User: What surface does the binder cover on this DUF6527 family protein from Cytophagales?

Target: MKRLRQWWNRWLVFTGQRLPSYSYQYVSDFPDARQVHTVYLLGKPGREWLVGFLCPCNCGQFIELSLLPTTKPRWKLAVHANEDTVSLRPSVWRTVGCRSHFFLTNGLIKWC

Starting minibinder: QLKKIKKLKKKFKKLVKENKDKEDINKSLHELQLLVQQAGNEGAYKLLEKVLKKHFSKKRQKKFKKSKKNYRQIKAA

Co-folded model of the target and the binder:
Amino acid sequence: MKRLRQWWNRWLVFTGQRLPSYSYQYVSDFPDARQVHTVYLLGKPGREWLVGFLCPCNCGQFIELSLLPTTKPRWKLAVHANEDTVSLRPSVWRTVGCRSHFFLTNGLIKWC
Amino acid sequence: QLKKIKKLKKKFKKLVKENKDKEDINKSLHELQLLVQQAGNEGAYKLLEKVLKKHFSKKRQKKFKKSKKNYRQIKAA
């Protein structure tokens, strides 16, 4: 069921009928070969502590965001298991490089 | 900031000494790395380098050095 829905969504993105959506994967460490439109989660469900994904501007930079309340800055993560997507709050603002500024909401990038 | 960093360094060393779960050790190290990067001073970076040299391979040390600036270059807005 999850595979068929993922395939259908990828097909709609290919045809231009939908914007690309970020899915997620729980990992024990960030992989060396990183997939576009994929949010990597370190931790266990309900106990996530670090998020990583390729910058949506396609600059090739890997963004790492802390979920730990003891760190600053830090983000809050919402996992939407039924939709196979995630949300992050507040926005992500890179102050160097591509200087991308965006929200990730329900797997979709909303540029600031 | 330095007080928090020394406290976390102590916590990290305790987790390693007690052979705690690899995920707990990794989490504690990332906490330490983030606080050091937030502090941004040479003393904090030297403390982190000491921890990395003592407990990790050269490959892992390089991985942490590559990521050391990321958190200062991103704002939560």

Expert: Its second helix lies across target W49, L50, L68 and T71, its fourth helix reaches target E64, and its tail pairs with the target's backbone from S91 to T95. All structures and binding effects here are model predictions, not experimental findings. Each variant is compared with the template, the best design so far.

User: Binder A76 rests against target W75 and P90. Does A76M leave predicted binding intact?

Expert: Yes, essentially untouched, though with doubt: methionine's contacts cannot be modelled reliably. Alanine stays.

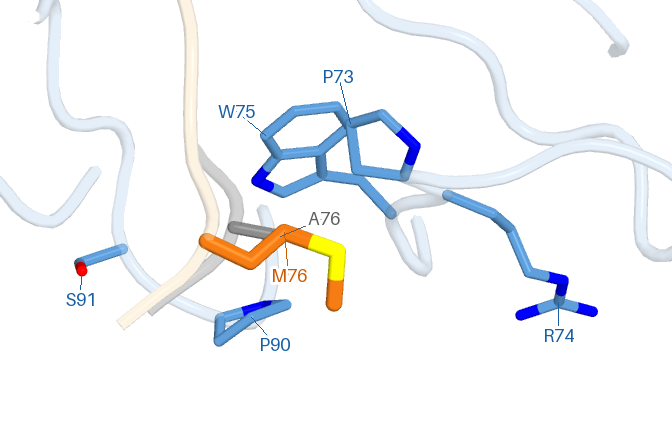
A76M near target W75 and P90, with the old side chain gray, the new one orange and target residues blue. Dashes in these pictures mark polar contacts in a single prediction; the text follows the consensus of the predictions, so the two can differ.

User: Binder N26 touches target W49, and binder L34 touches target T71. How does predicted affinity change with N26D plus L34M?

Expert: It rises sharply, and this becomes the template. Both contacts persist. Binder H30 trades target L50 for L68 and a hydrogen bond to S66, while binder Q38 loses its bond to target K72. Target D29 gains a salt bridge from binder K22, despite the new aspartate's like charge nearby. The helix may sit better, but neither substitution can be credited alone.

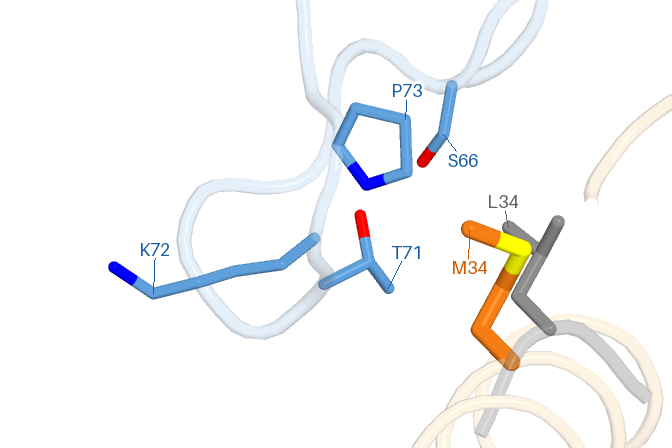
L34M beside target T71.

User: Binder A77 pairs with the backbone of target S91. Judge A77V: does predicted binding drop?

Expert: No, it holds steady, so the template stands. Valine keeps the pairing and touches target W93, apparently adding little.

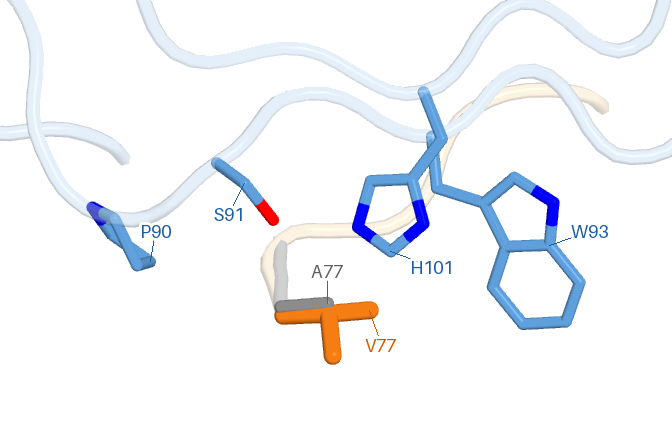
A77V near target S91 and W93.

User: Binder E23 forms a salt bridge with target K44 and a hydrogen bond to W49. Rate E23Q: is it predicted to help, hurt or be neutral?

Expert: Neutral, and it is not kept. Glutamine bonds instead to the backbone of target V27 and G43, which may compensate.

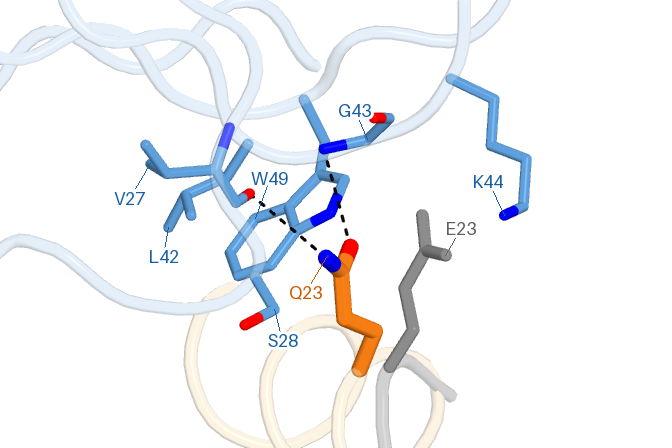
E23Q among target V27, G43, K44 and W49.

User: Binder K75 pairs with target W93's backbone and lies against W93 and T95. Would K75M leave predicted binding unaffected?

Expert: Yes, essentially, and lysine stays. Methionine makes the same contacts, suggesting the charge is dispensable.

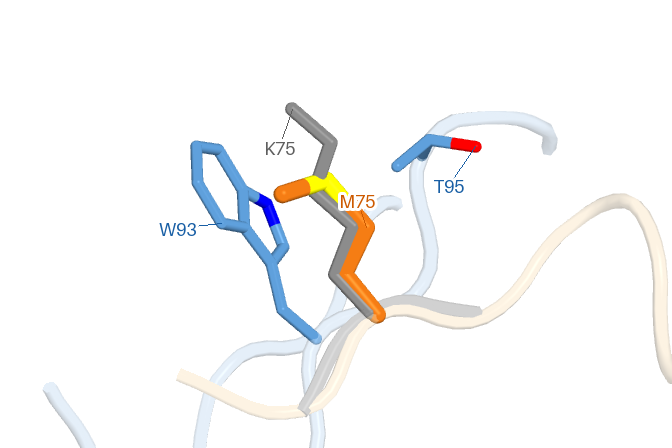
K75M beside target W93 and T95.

User: Does K75R, at that same spot, gain or lose predicted affinity?

Expert: Neither, so the template is unchanged. Arginine keeps the pairing and touches target T95 but no longer lies against W93. The backbone probably matters most here.

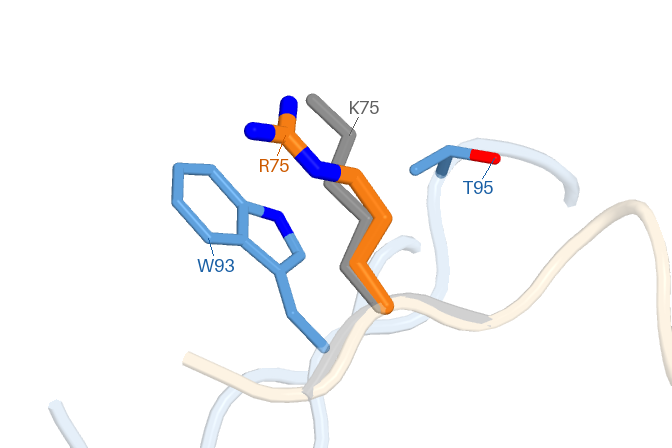
K75R beside target W93 and T95.

User: Binder K27 rests on target W49 and L68. Does K27M, combined with K75E, leave predicted binding intact?

Expert: Yes, essentially untouched, and neither is kept. Both positions retain their contacts, plausibly because these rely on backbone and side-chain carbons rather than charge.

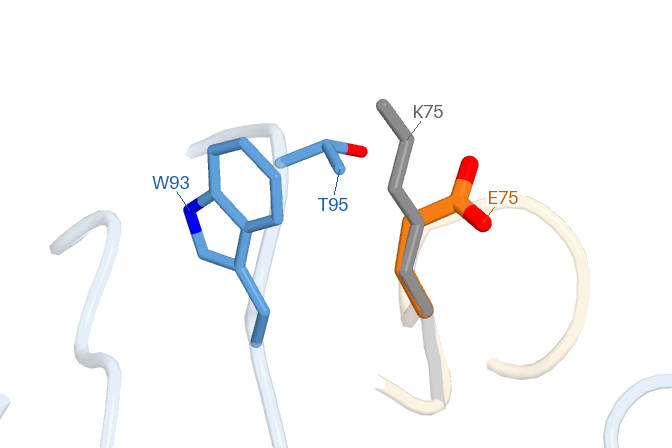
K75E beside target W93 and T95.

User: Binder K22 has that salt bridge with target D29. What does K22R do to predicted affinity?

Expert: It holds steady, and lysine stays. Arginine preserves the bridge, as a similar charge should. Binder K63 also bridges to target D29, binder D26 no longer crowds it, and binder N70 bonds to target E64's backbone, all without net benefit.

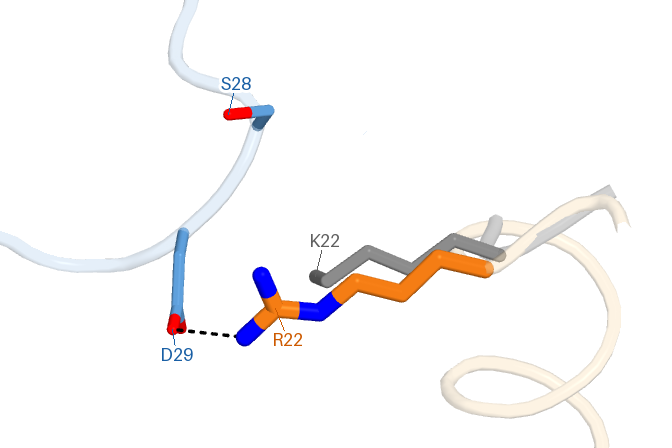
K22R near target S28 and D29.

User: Binder Q73 hydrogen-bonds to target T95 through its backbone and touches V96. Judge Q73N with K75T: does predicted binding drop?

Expert: No, it holds steady, and the template stands. Asparagine keeps glutamine's contacts, while threonine stays on target W93 but loses T95. The intact backbone bonds probably explain the tolerance.

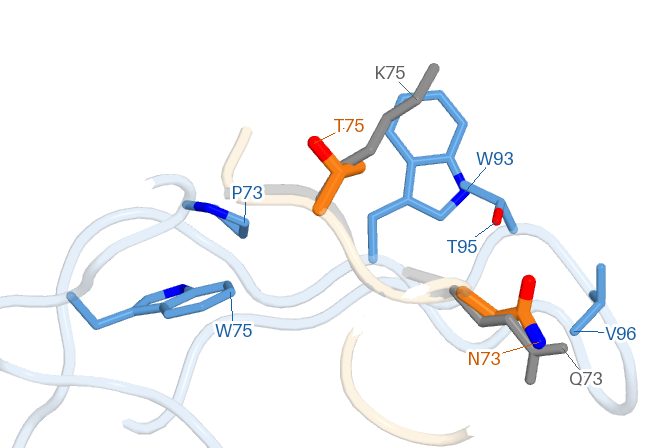
Q73N and K75T near target W93, T95 and V96.

User: Binder M34 touches target T71, and binder I74 nestles against target I63, L65 and W75. Rate the predicted effect of M34L with I74V.

Expert: It hurts badly, and both are discarded. Leucine still meets target T71, and binder H30 regains target L50. Valine loses target I63 and picks up R94. It may underfill this hydrophobic patch, but undoing the earlier L34M could also contribute.

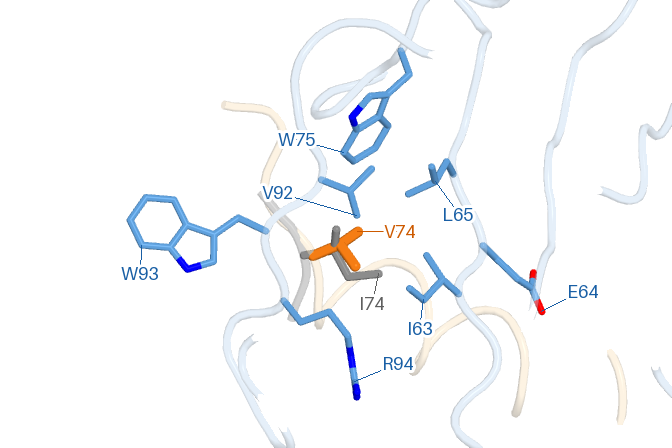
I74V among target I63, L65, W75 and R94.

User: Would Q73W, beside target T95 and V96, leave predicted binding unaffected?

Expert: Yes, essentially, so it is not adopted. Tryptophan repeats glutamine's contacts, while binder I74 loses target I63. Extra bulk seems to buy nothing.

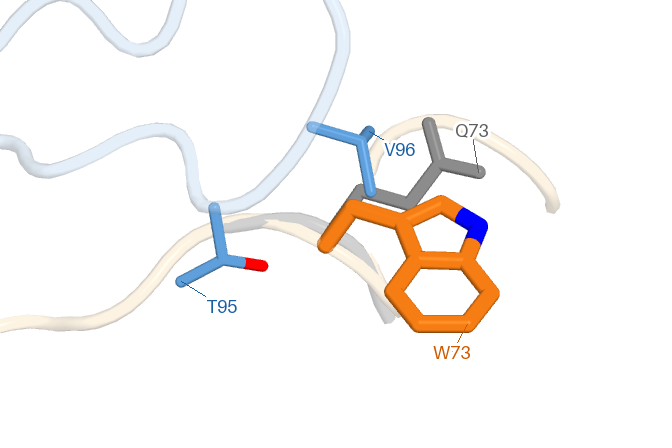
Q73W beside target T95 and V96.

User: Does Q73G, in that same loop, gain or lose predicted affinity?

Expert: It gains, and becomes the template. Glycine gives up target V96 but keeps the T95 bonds, and binder N70 now touches target F62 and adds hydrogen bonds to E64, including backbone pairing. Since asparagine and tryptophan bring no gain, glycine's backbone freedom may be what lets this stretch settle.

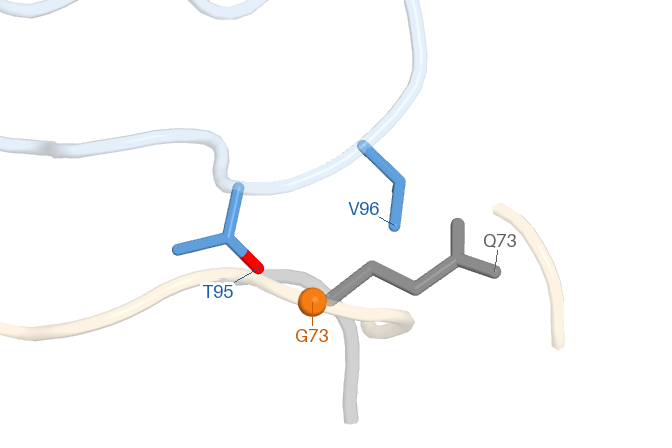
Q73G beside target T95 and V96.

User: Binder L8, in the first helix, has no lasting contact with the target. Does L8A leave predicted binding intact?

Expert: Yes, and it improves it, so L8A joins the template. Alanine makes no lasting contact either, so the interface does not explain the gain.

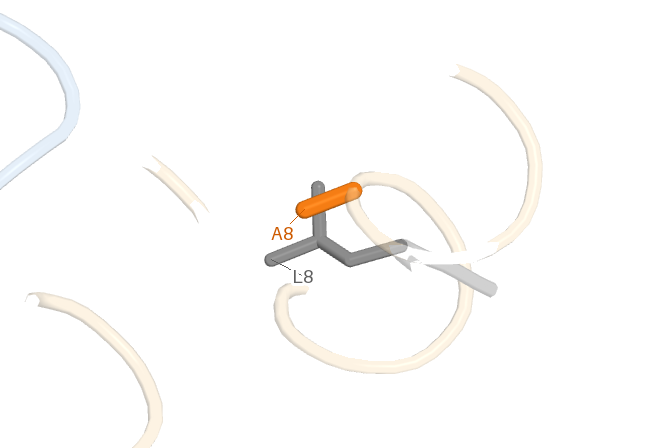
L8A, with no target residue close enough to draw.

User: Binder N70 hydrogen-bonds to target Q61 and E64 and lies against F62. Describe the change in predicted affinity from N70R.

Expert: It falls steeply, and asparagine stays. Arginine keeps target F62 and forms a salt bridge with E64, but loses the Q61 bond and backbone pairing, and approaches the positive target R34. Other contacts shift too, with binder I74 losing target I63. The bridge probably cannot replace a compact hydrogen-bond network.

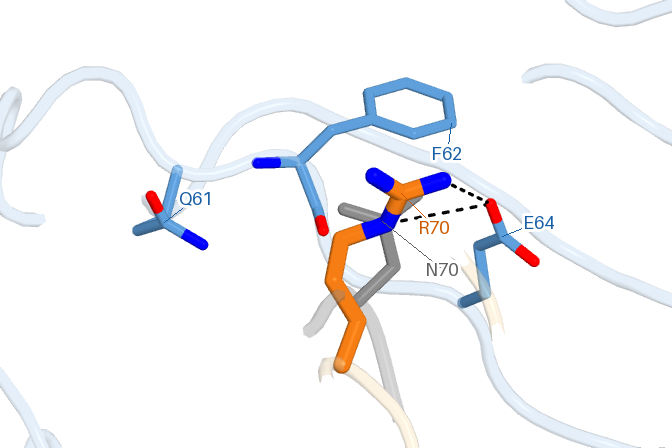
N70R among target Q61, F62 and E64.

User: Judge A76V, against target W75 and P90: does predicted binding drop?

Expert: Yes, it drops, so alanine remains. Valine keeps both contacts, and binder A77 adds a bond to target S91, leaving no obvious cause. Branching near the backbone may fit worse than alanine or flexible methionine, though the methionine result is uncertain.

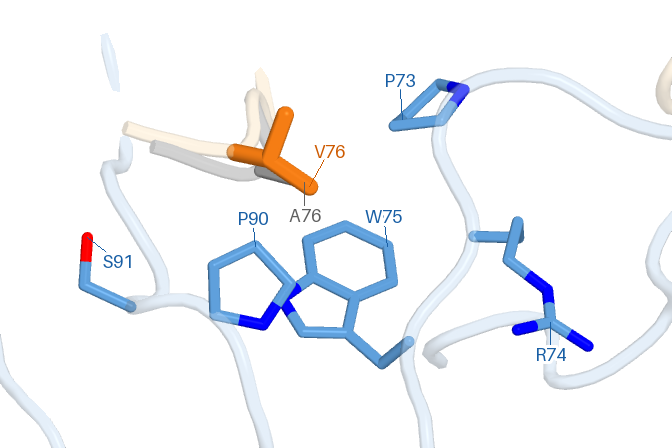
A76V near target W75 and P90.

User: Binder H30 touches target W49, L50 and L68 and hydrogen-bonds to S66. Rate the predicted effect of H30T with I74V, which sits by target I63, L65 and W75.

Expert: It hurts badly, and neither is kept. Threonine reaches only target W49 and L50, valine only W75, and binder A77 loses a contact with target W93. Both smaller side chains probably leave gaps, though their effects cannot be separated.

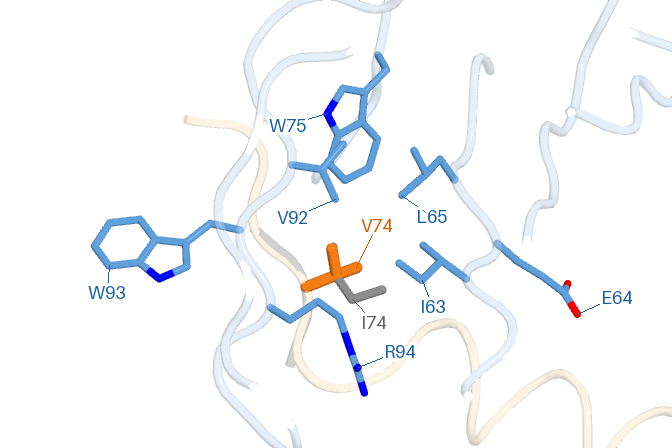
I74V near target I63, L65 and W75.

User: Binder Y71 lies against target E64 and hydrogen-bonds to it. Would Y71L with H30T leave predicted binding unaffected?

Expert: No, it would drop sharply, so the template stands. Leucine touches target E64 without the bond, although binder S67 supplies one. Threonine retains only target W49, and contacts with target L68, I63 and W93 are lost elsewhere. Both H30T variants fare poorly, which suggests histidine matters, but neither isolates it.

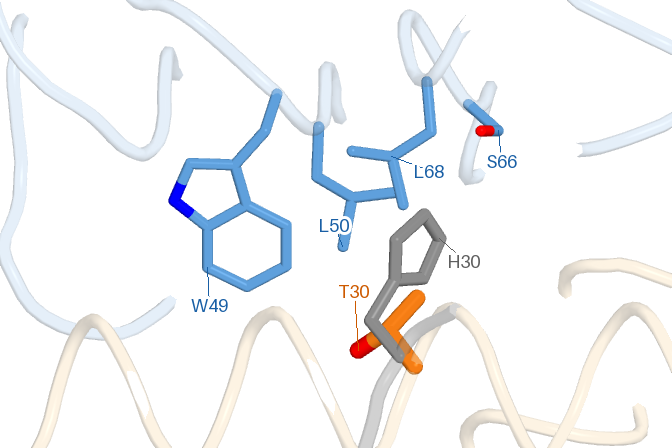
H30T near target W49, L50, S66 and L68.

User: Which design is best overall?

Expert: The one carrying L8A, N26D, L34M and Q73G, predicted to bind far better than the start, with a confidently modelled interface: QLKKIKKAKKKFKKLVKENKDKEDIDKSLHELQMLVQQAGNEGAYKLLEKVLKKHFSKKRQKKFKKSKKNYRGIKAA

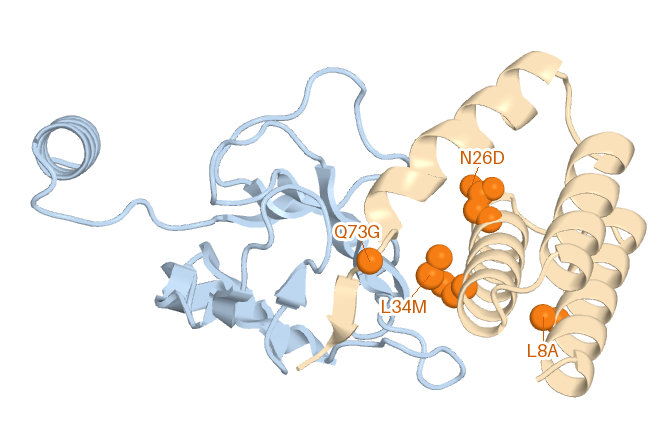
The whole final complex, with the target pale blue, the binder pale orange and side chains that differ from the start as orange spheres.

User: What does this target want from a binder?

Expert: On the second helix, the predictions favor histidine at 30, spanning target W49, L50, S66 and L68, with D26 and M34 taken as a pair. On the fourth, they favor a compact hydrogen-bonding asparagine at 70 and probably tyrosine at 71, both engaging target E64.

In the tail, they favor backbone pairing with target S91, W93 and T95, glycine at 73, isoleucine at 74 to fill the target's I63, L65 and W75 patch, and alanine at 76. Away from the interface, alanine is preferred at 8. Binder position 75 accepts varied side chains, while 22, 23, 27 and 77 tolerate the substitutions tried.

The predictions argue against arginine at 70, valine at 76 and shrinking the side chains at 30, 71 or 74, although the evidence for those three comes only from paired substitutions.